# Mutating a nanobody against a bacterial DUF1330 domain-containing protein

The starting design was a 114-residue nanobody (VHH), modelled against a helical face of a bacterial DUF1330 domain-containing protein.

Target sequence: MAAYLLGQVNIKDPTLWQQYVKAVGESLTPYKAKVLLRGQWHKQLVGSSQFEQSVVIEFGSGEQLESWFHSPTYQSLVPLRDKAAEVHISSYSN

Starting nanobody: QVQLVETGGGLVQPGGSLRLSCTASGFTVSGSLMTWYRQAPGKQRELVAVIIGKGGFTNYTDSVRGRFTISRDNTKNMVYLQMNSLKPEDTAVYYCNVGDSESWGQGTQVTVSS

Computed backbone of the complex, before any changes:
């Protein structure tokens, strides 16, 4: 069953964010994950949100998503992520 | 083709220092996620240090923080691990890696013993 990571992002430091995004992209390669969407906030249609960007990443399974998220390499990037942006990250399954 | 060659290991007394080198070919280290891992006999390979991007953000596993320093020389396409205040528990084969890949070099042995 495919799994999806939803990231919601407010960028604090664009230079650090670019570094984080590139490193994350490299860390995803062994997991064969695909970035399906990286979008800018456009308009609120229902409800409320404070995030300026969203990202959707597809993994082959929830197990692969969790293995990547908890990997020592990804976790080593968390201080950079948190300096670069405010993020909410959640996962969904089909 | 991507290749990584680790050098600089050896036998050292507790409290001593070593500098490991990782020579990279087939890609540029300045634009890549670069890591050092180590593996002691009978144990799983563990992350030691990471360096990323042009800004050179670094991070370390807790057991080496303050003692080890990861760095790079972009003109020579090399990554280094300066290891100070070495302890017997640092004894392991050390590997460098790119992009958290499953492809590993031979590594370089570090032995800390009196």
């Amino acid at each position: 069953m495919a799994a999806y990571l939803l990231g919601q992002v407010n960028i604090k430091d664009p230079t650090l964010w670019q570094q984080y995004v590139k490193a994350v992209g490299e860390s995803l390669t062994p997991y064969k994950a695909k970035v399906l969407l990286r979008g800018q906030w456009h308009k609120q249609l229902v409800g409320s949100s404070q995030f300026e960007q969203s990202v959707v990443i597809e993994f082959g399974s929830g197990e692969q998503l969790e293995s990547w998220f908890h990997s020592p390499t990804y976790q080593s990037l968390v201080p950079l992520r948190d300096k670069a942006a405010e993020v909410h990250i959640s996962s969904y399954s089909n | 083709q991507v290749q990584l060659v680790e050098t600089g290991g050896g036998l050292v007394q507790p409290g001593g220092s070593l500098r490991l080198s990782c020579t990279a070919s087939g890609f540029t280290v300045s634009g890549s996620l670069m890591t050092w891992y180590r593996q002691a006999p009978g144990k799983q390979r563990e992350l030691v240090a990471v360096i990323i991007g042009k800004g050179g953000f670094t991070n370390y596993t807790d057991s080496v923080r303050g003692r080890f320093t990861i760095s790079r020389d972009n003109t020579k396409n090399m990554v280094y691990l300066q290891m100070n205040s070495l302890k017997p528990e640092d004894t392991a084969v050390y590997y460098c890696n790119v992009g958290d890949s499953e492809s590993w070099g031979q590594g370089t042995q570090v032995t800390v013993s009196s």

Residues are numbered sequentially along each chain, not by an antibody scheme. All structures and binding effects here are model predictions, and experiments might show something different.

In CDR1, the backbones of Gly31 and Leu33 hydrogen-bonded to the target's Lys22 and Glu26, respectively. CDR2 set Ile52 against target Ala23, Leu77 and Leu80, Phe57 against Pro79 and Leu80, and Asn59 within hydrogen-bonding reach of the Ser76 backbone. Framework Leu47 rested on the target's Pro72, while framework Tyr37 and CDR3 Asp100 both hydrogen-bonded to its Thr73.

Each candidate carried one nanobody mutation and was compared with the parent, the best design up to that point.

## Leu33Tyr

Leu33, which lay against the target's Glu26, Ser27 and Thr73, was replaced with tyrosine. The candidate was a far poorer predicted binder. It had no reliable pose, possibly because the large ring could not fit the space leucine occupied.

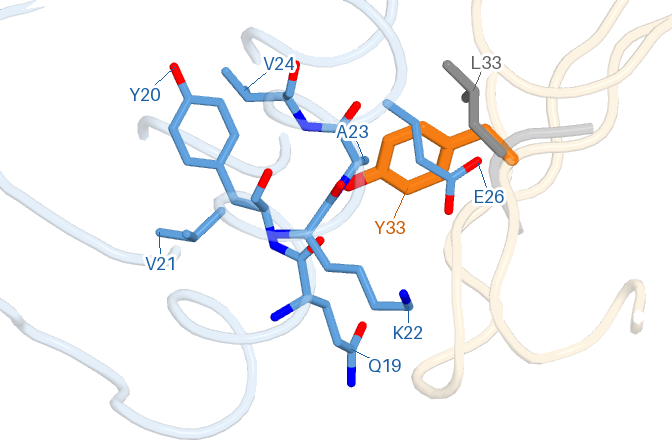
Leu33Tyr overlaid on the parent's pose near target Lys22, Ala23 and Glu26, with the old side chain gray, the new one orange and target residues blue. Only one of the repeated predictions is pictured each time, with dashes for its possible hydrogen bonds; the text counts only contacts that most of the models share.

## Leu33Gln

The same leucine, between target Glu26 and Thr73, became glutamine. Predicted binding was much weaker, and the complex could not be modelled with confidence. Glutamine is similar in size but polar, which suggested that nonpolar character mattered here too.

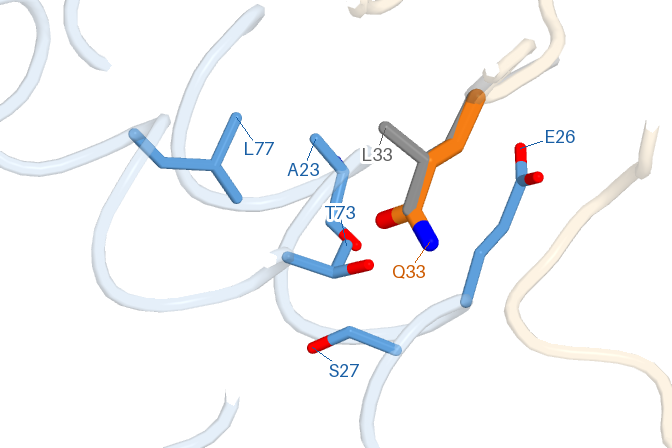
Leu33Gln overlaid on the parent's pose near target Glu26, Ser27 and Thr73.

## Asp100Thr

Asp100 in CDR3, which touched and hydrogen-bonded to the target's Thr73, was changed to threonine. This candidate scored far below the parent and lacked a dependable pose. A neutral, branched side chain may have been unable to reproduce the carboxylate's hydrogen bond.

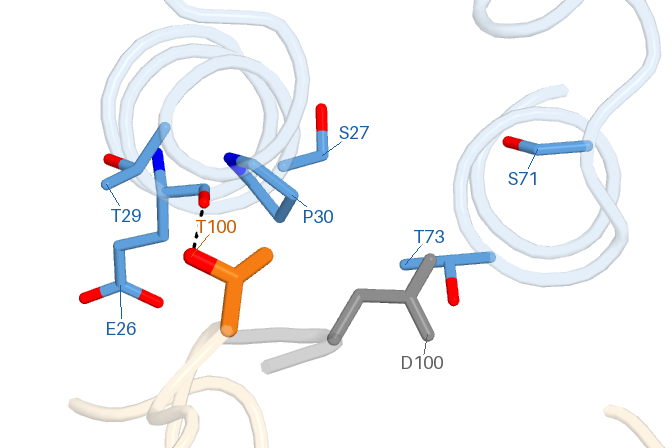
Asp100Thr with target Ser27, Pro30 and Thr73.

## Ser32Gln

Ser32 in CDR1 only grazed the target's Glu26 and was mutated to glutamine. The mutation was predicted to diminish binding sharply. No convincing complex emerged, and the serine's slight contact did not explain so large a loss.

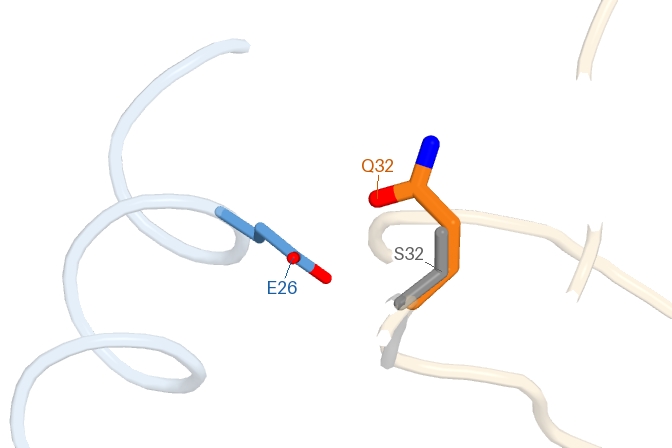
Ser32Gln beside target Glu26.

## Gly55Thr

Threonine replaced Gly55, a CDR2 residue just within reach of the target's Gln19. The candidate ranked worse, even though Thr55 lay against Gln19 and hydrogen-bonded to it. The loop may have needed a backbone conformation that glycine adopts more easily, at a cost the new contact could not repay.

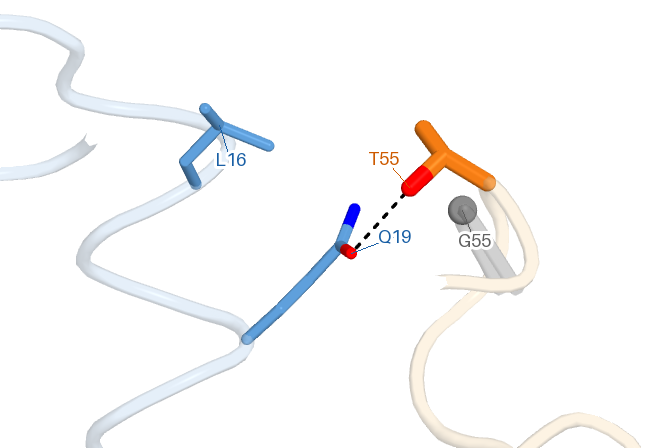
Gly55Thr with target Leu16 and Gln19.

## Phe57Leu

Phe57 in CDR2 covered the target's Pro79 and Leu80 and was exchanged for leucine. Predicted binding was far weaker, with no trustworthy placement of the nanobody. Although still hydrophobic, leucine probably lacked the reach and flat surface of an aromatic ring.

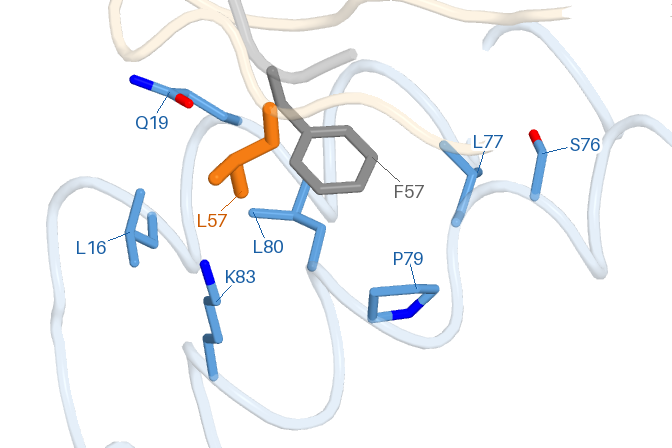
Phe57Leu with target Leu77, Pro79 and Leu80.

## Gly31Ile

Gly31, whose backbone hydrogen-bonded to the target's Lys22, became isoleucine. The candidate scored about level with the parent and was not kept. The bond survived, as a backbone interaction can, but the side chain added no contact, and nanobody Ile52 lost touch with target Leu77 and Leu80.

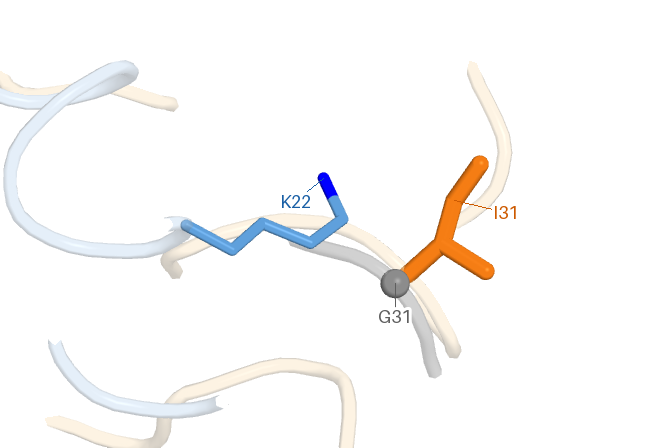
Gly31Ile beside target Lys22.

## Phe57Tyr

The phenylalanine over target Pro79 and Leu80 was changed to tyrosine. This was a better predicted binder and became the parent. Tyr57 hydrogen-bonded to the backbone of target Ser76 and lay against Leu77 and Leu80, while its Pro79 contact and Ile52's contacts with those two leucines dropped away. Tyrosine likely helped by keeping the ring that Phe57Leu had removed while adding a polar anchor.

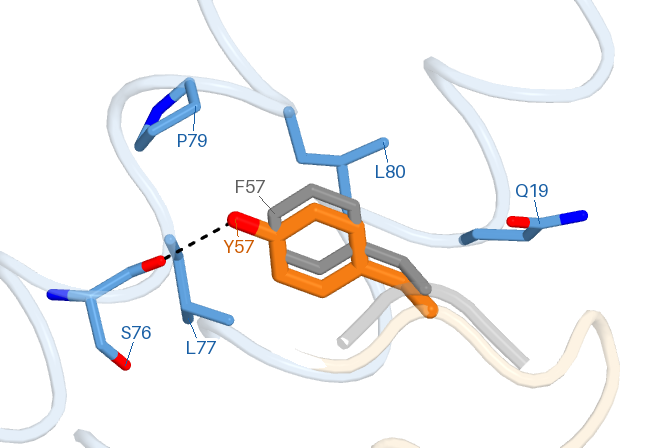
Phe57Tyr with target Ser76, Leu77, Pro79 and Leu80.

## Leu33Phe

In the new parent, Leu33 sat against target Ala23, Glu26 and Thr73, and it was mutated to phenylalanine. The candidate ranked far worse and found no reliable pose. As with tyrosine, the ring may have been too bulky; hydrophobicity alone was apparently not enough.

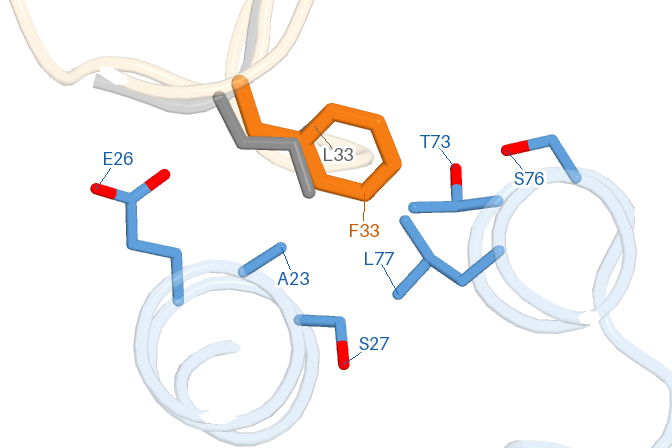
Leu33Phe with target Ala23, Glu26 and Thr73.

## Ser101Tyr

Ser101 in CDR3, which brushed the target's Pro30, was replaced with tyrosine. Predicted binding was weaker. Tyr101 made no lasting contact with the target, although nanobody Val50 gained one with target Ser76. The contacts did not account for the decline.

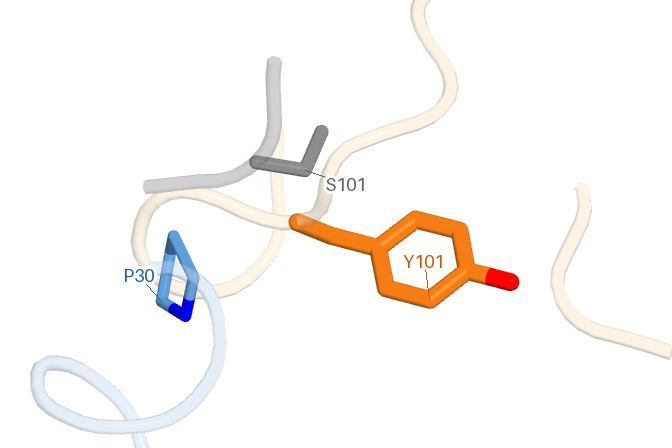
Ser101Tyr beside target Pro30.

## Ser32Tyr

Ser32, still at the fringe of target Glu26, became tyrosine. The candidate scored above the parent and replaced it, carrying Tyr57 forward. Tyr32 itself only skimmed Glu26, but neighboring Leu33 gained a contact with target Leu77. The benefit may have been indirect, with the ring settling CDR1 in a way that flexible glutamine had not on the starting design.

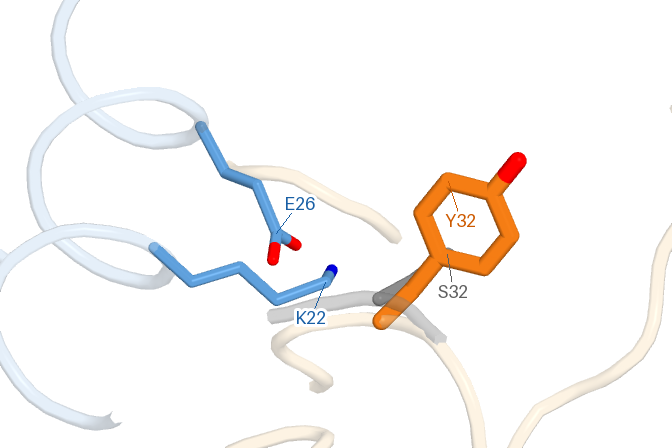
Ser32Tyr with target Lys22 and Glu26.

## Gly99Val

Gly99 in CDR3 made marginal contact with the target's Glu26 and Pro30 and was changed to valine. The mutation was predicted to diminish binding greatly, and the pose became uncertain. A branched side chain might have crowded the target or strained the loop just ahead of Asp100.

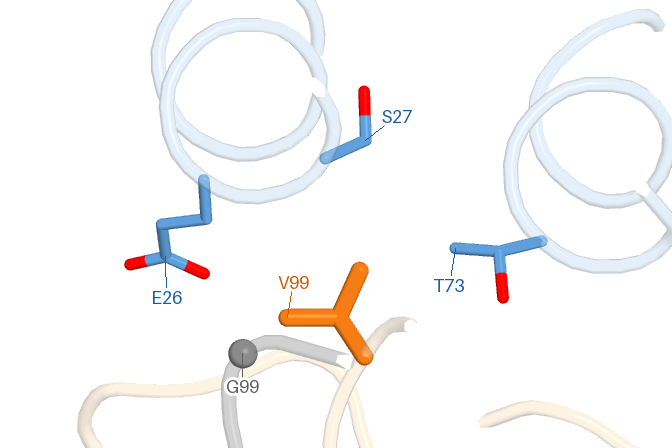
Gly99Val with target Glu26, Ser27 and Thr73.

## Leu33Lys

Leu33, now nestled among target Ala23, Glu26, Thr73 and Leu77, was mutated to lysine. The candidate was a much poorer predicted binder, without a credible pose. Despite the nearby Glu26, placing a charge in this partly nonpolar site was probably costly.

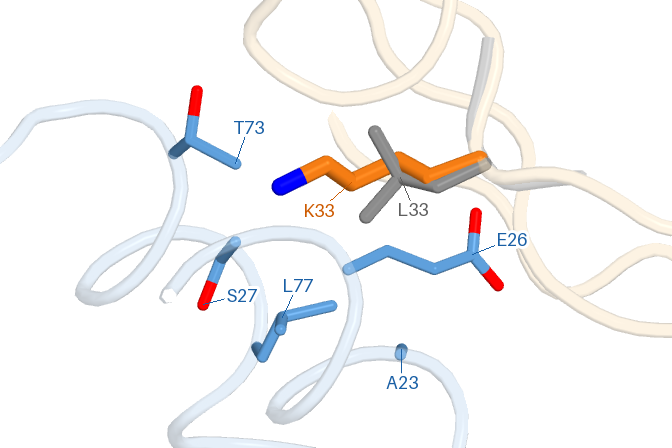
Leu33Lys overlaid on the parent's pose near target Ala23, Glu26, Thr73 and Leu77.

## Gly55Ser

Serine took the place of Gly55, at the edge of target Gln19. The candidate ranked far worse, and its placement on the target was unreliable. Both serine and threonine had now fared poorly, consistent with a need for glycine's backbone freedom, though the contacts did not show why the smaller residue cost more.

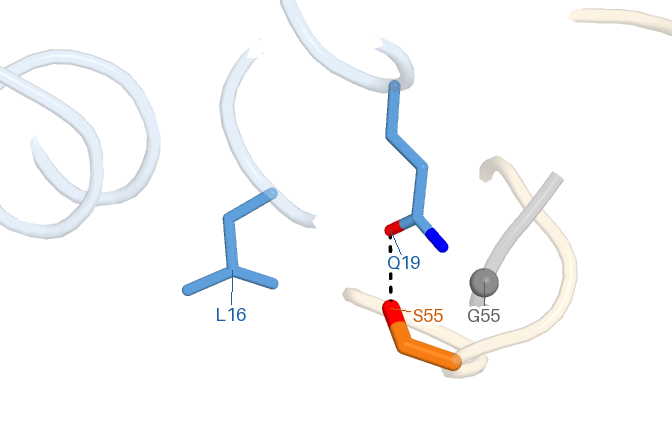
Gly55Ser with target Leu16 and Gln19.

## Asp100Asn

Asp100, hydrogen-bonded to target Thr73, was exchanged for its neutral amide counterpart, asparagine. Predicted binding was much weaker. Asn100 kept a hydrogen bond to Thr73, added one to the target's Ser27 backbone and touched Ser27 and Pro30. However, the pose shifted, and nanobody Leu33 lost target Ala23, Thr73 and Leu77. Together with Asp100Thr, this suggested that the carboxylate helped hold the nanobody where Leu33 could fit.

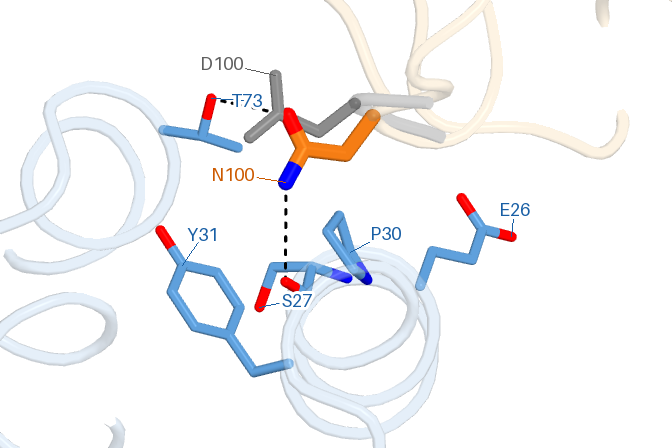
Asp100Asn with target Ser27, Pro30 and Thr73.

## Leu33Ile

Leu33, in contact with target Ala23, Glu26, Thr73 and Leu77, became its isomer isoleucine. The candidate scored far below the parent and gave no dependable complex. Since size and hydrophobicity were essentially unchanged, the position of the branch probably mattered.

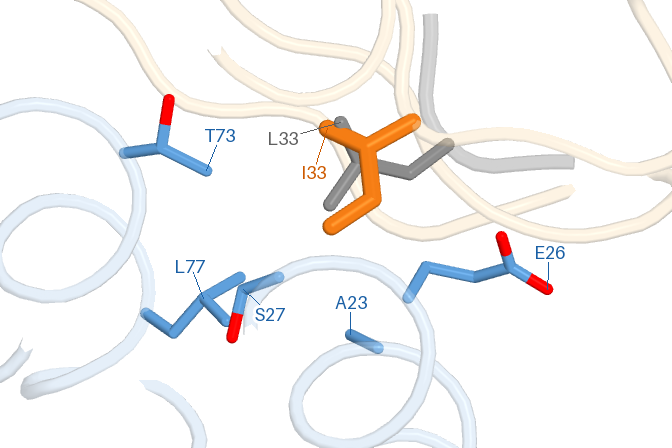
Leu33Ile with target Ala23, Glu26, Thr73 and Leu77.

## Lys54Glu

Lys54 in CDR2, which lightly touched the target's Gln19, was changed to glutamate. The mutation was predicted to boost binding and joined Tyr32 and Tyr57 in the parent. Glu54 made only glancing contact with target Gln19 and Lys22. Reversing the charge near Lys22 may have turned repulsion into attraction, although no salt bridge was seen.

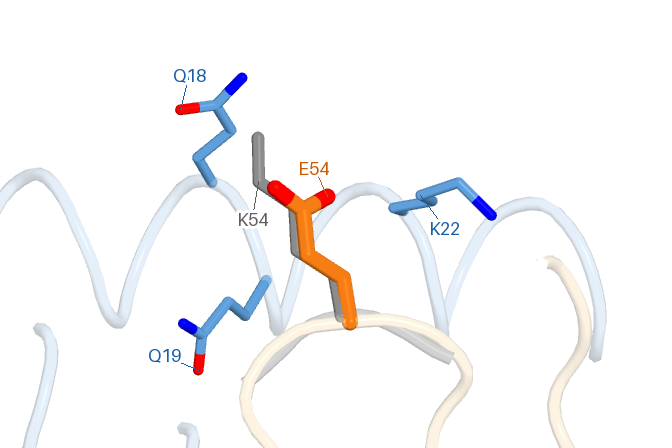
Lys54Glu with target Gln18, Gln19 and Lys22.

## Ser101Asn

Ser101, on the margin of target Pro30, was mutated to asparagine. Predicted binding was essentially unchanged, and the parent was retained. Like tyrosine, asparagine formed no persistent target contact, so this position seemed to offer little, though it tolerated the smaller residue better.

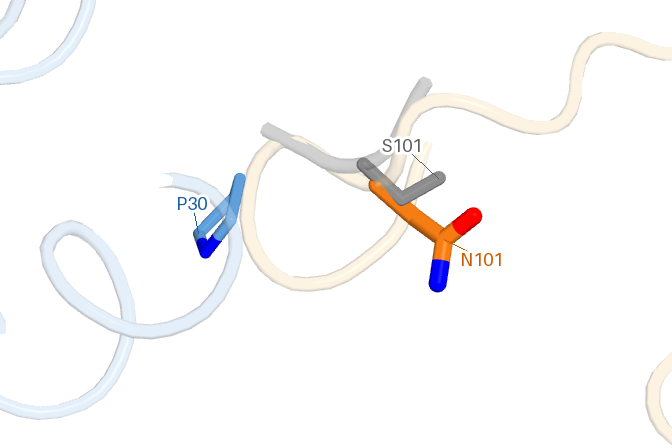
Ser101Asn beside target Pro30.

## Leu33Arg

Arginine replaced Leu33 in its site among target Ala23, Glu26, Thr73 and Leu77. The candidate ranked far worse, and no pose could be assigned with confidence. Its length and charge probably both conflicted with a site that had disfavored lysine and the aromatic rings.

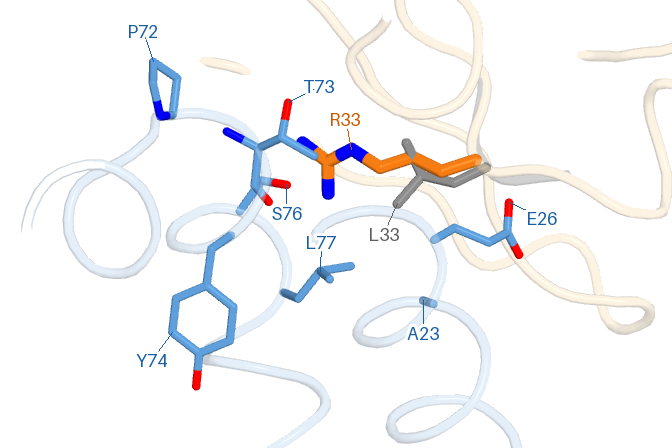
Leu33Arg overlaid on the parent's pose near target Ala23, Glu26, Thr73 and Leu77.

## The final design and what the target favors

The best design combined Ser32Tyr, Lys54Glu and Phe57Tyr. It was a far better predicted binder than the start and had a confidently modelled interface, in which Tyr32 rested against target Glu26.

Final nanobody: QVQLVETGGGLVQPGGSLRLSCTASGFTVSGYLMTWYRQAPGKQRELVAVIIGEGGYTNYTDSVRGRFTISRDNTKNMVYLQMNSLKPEDTAVYYCNVGDSESWGQGTQVTVSS

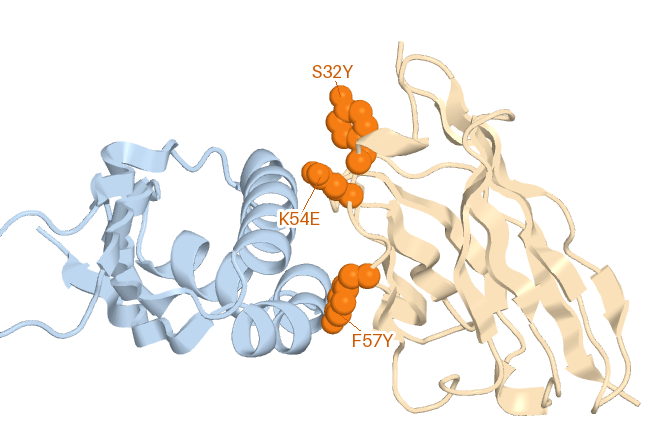
The final complex, with the target pale blue, the nanobody pale orange and the side chains that differ from the start as orange spheres.

The predictions favored an interface built around nanobody positions 33, 57 and 100. Position 33 needed leucine, fitted among target Ala23, Glu26, Thr73 and Leu77; every aromatic, polar, charged or differently branched replacement tried was far poorer. Position 57 needed an aromatic ring, preferably tyrosine, to cover target Leu77 and Leu80 and hydrogen-bond to the Ser76 backbone. Position 100 favored aspartate facing target Thr73.

At the rim, the predictions preferred tyrosine at nanobody position 32 and glutamate at 54, near the target's Lys22. The backbone bond from position 31 to Lys22 persisted with either residue tried. Nanobody Tyr37, Leu47, Ile52 and Asn59 also contacted the target but were never varied, so their preferences remained unknown.

The predictions argued against replacing the nanobody's Gly55 or Gly99, putting glutamine at 32 or adding a bulky ring at 101. They also cautioned against judging a mutation by its new hydrogen bonds alone: on this target, an added bond did not make up for a shifted pose that loosened the fit around Leu33.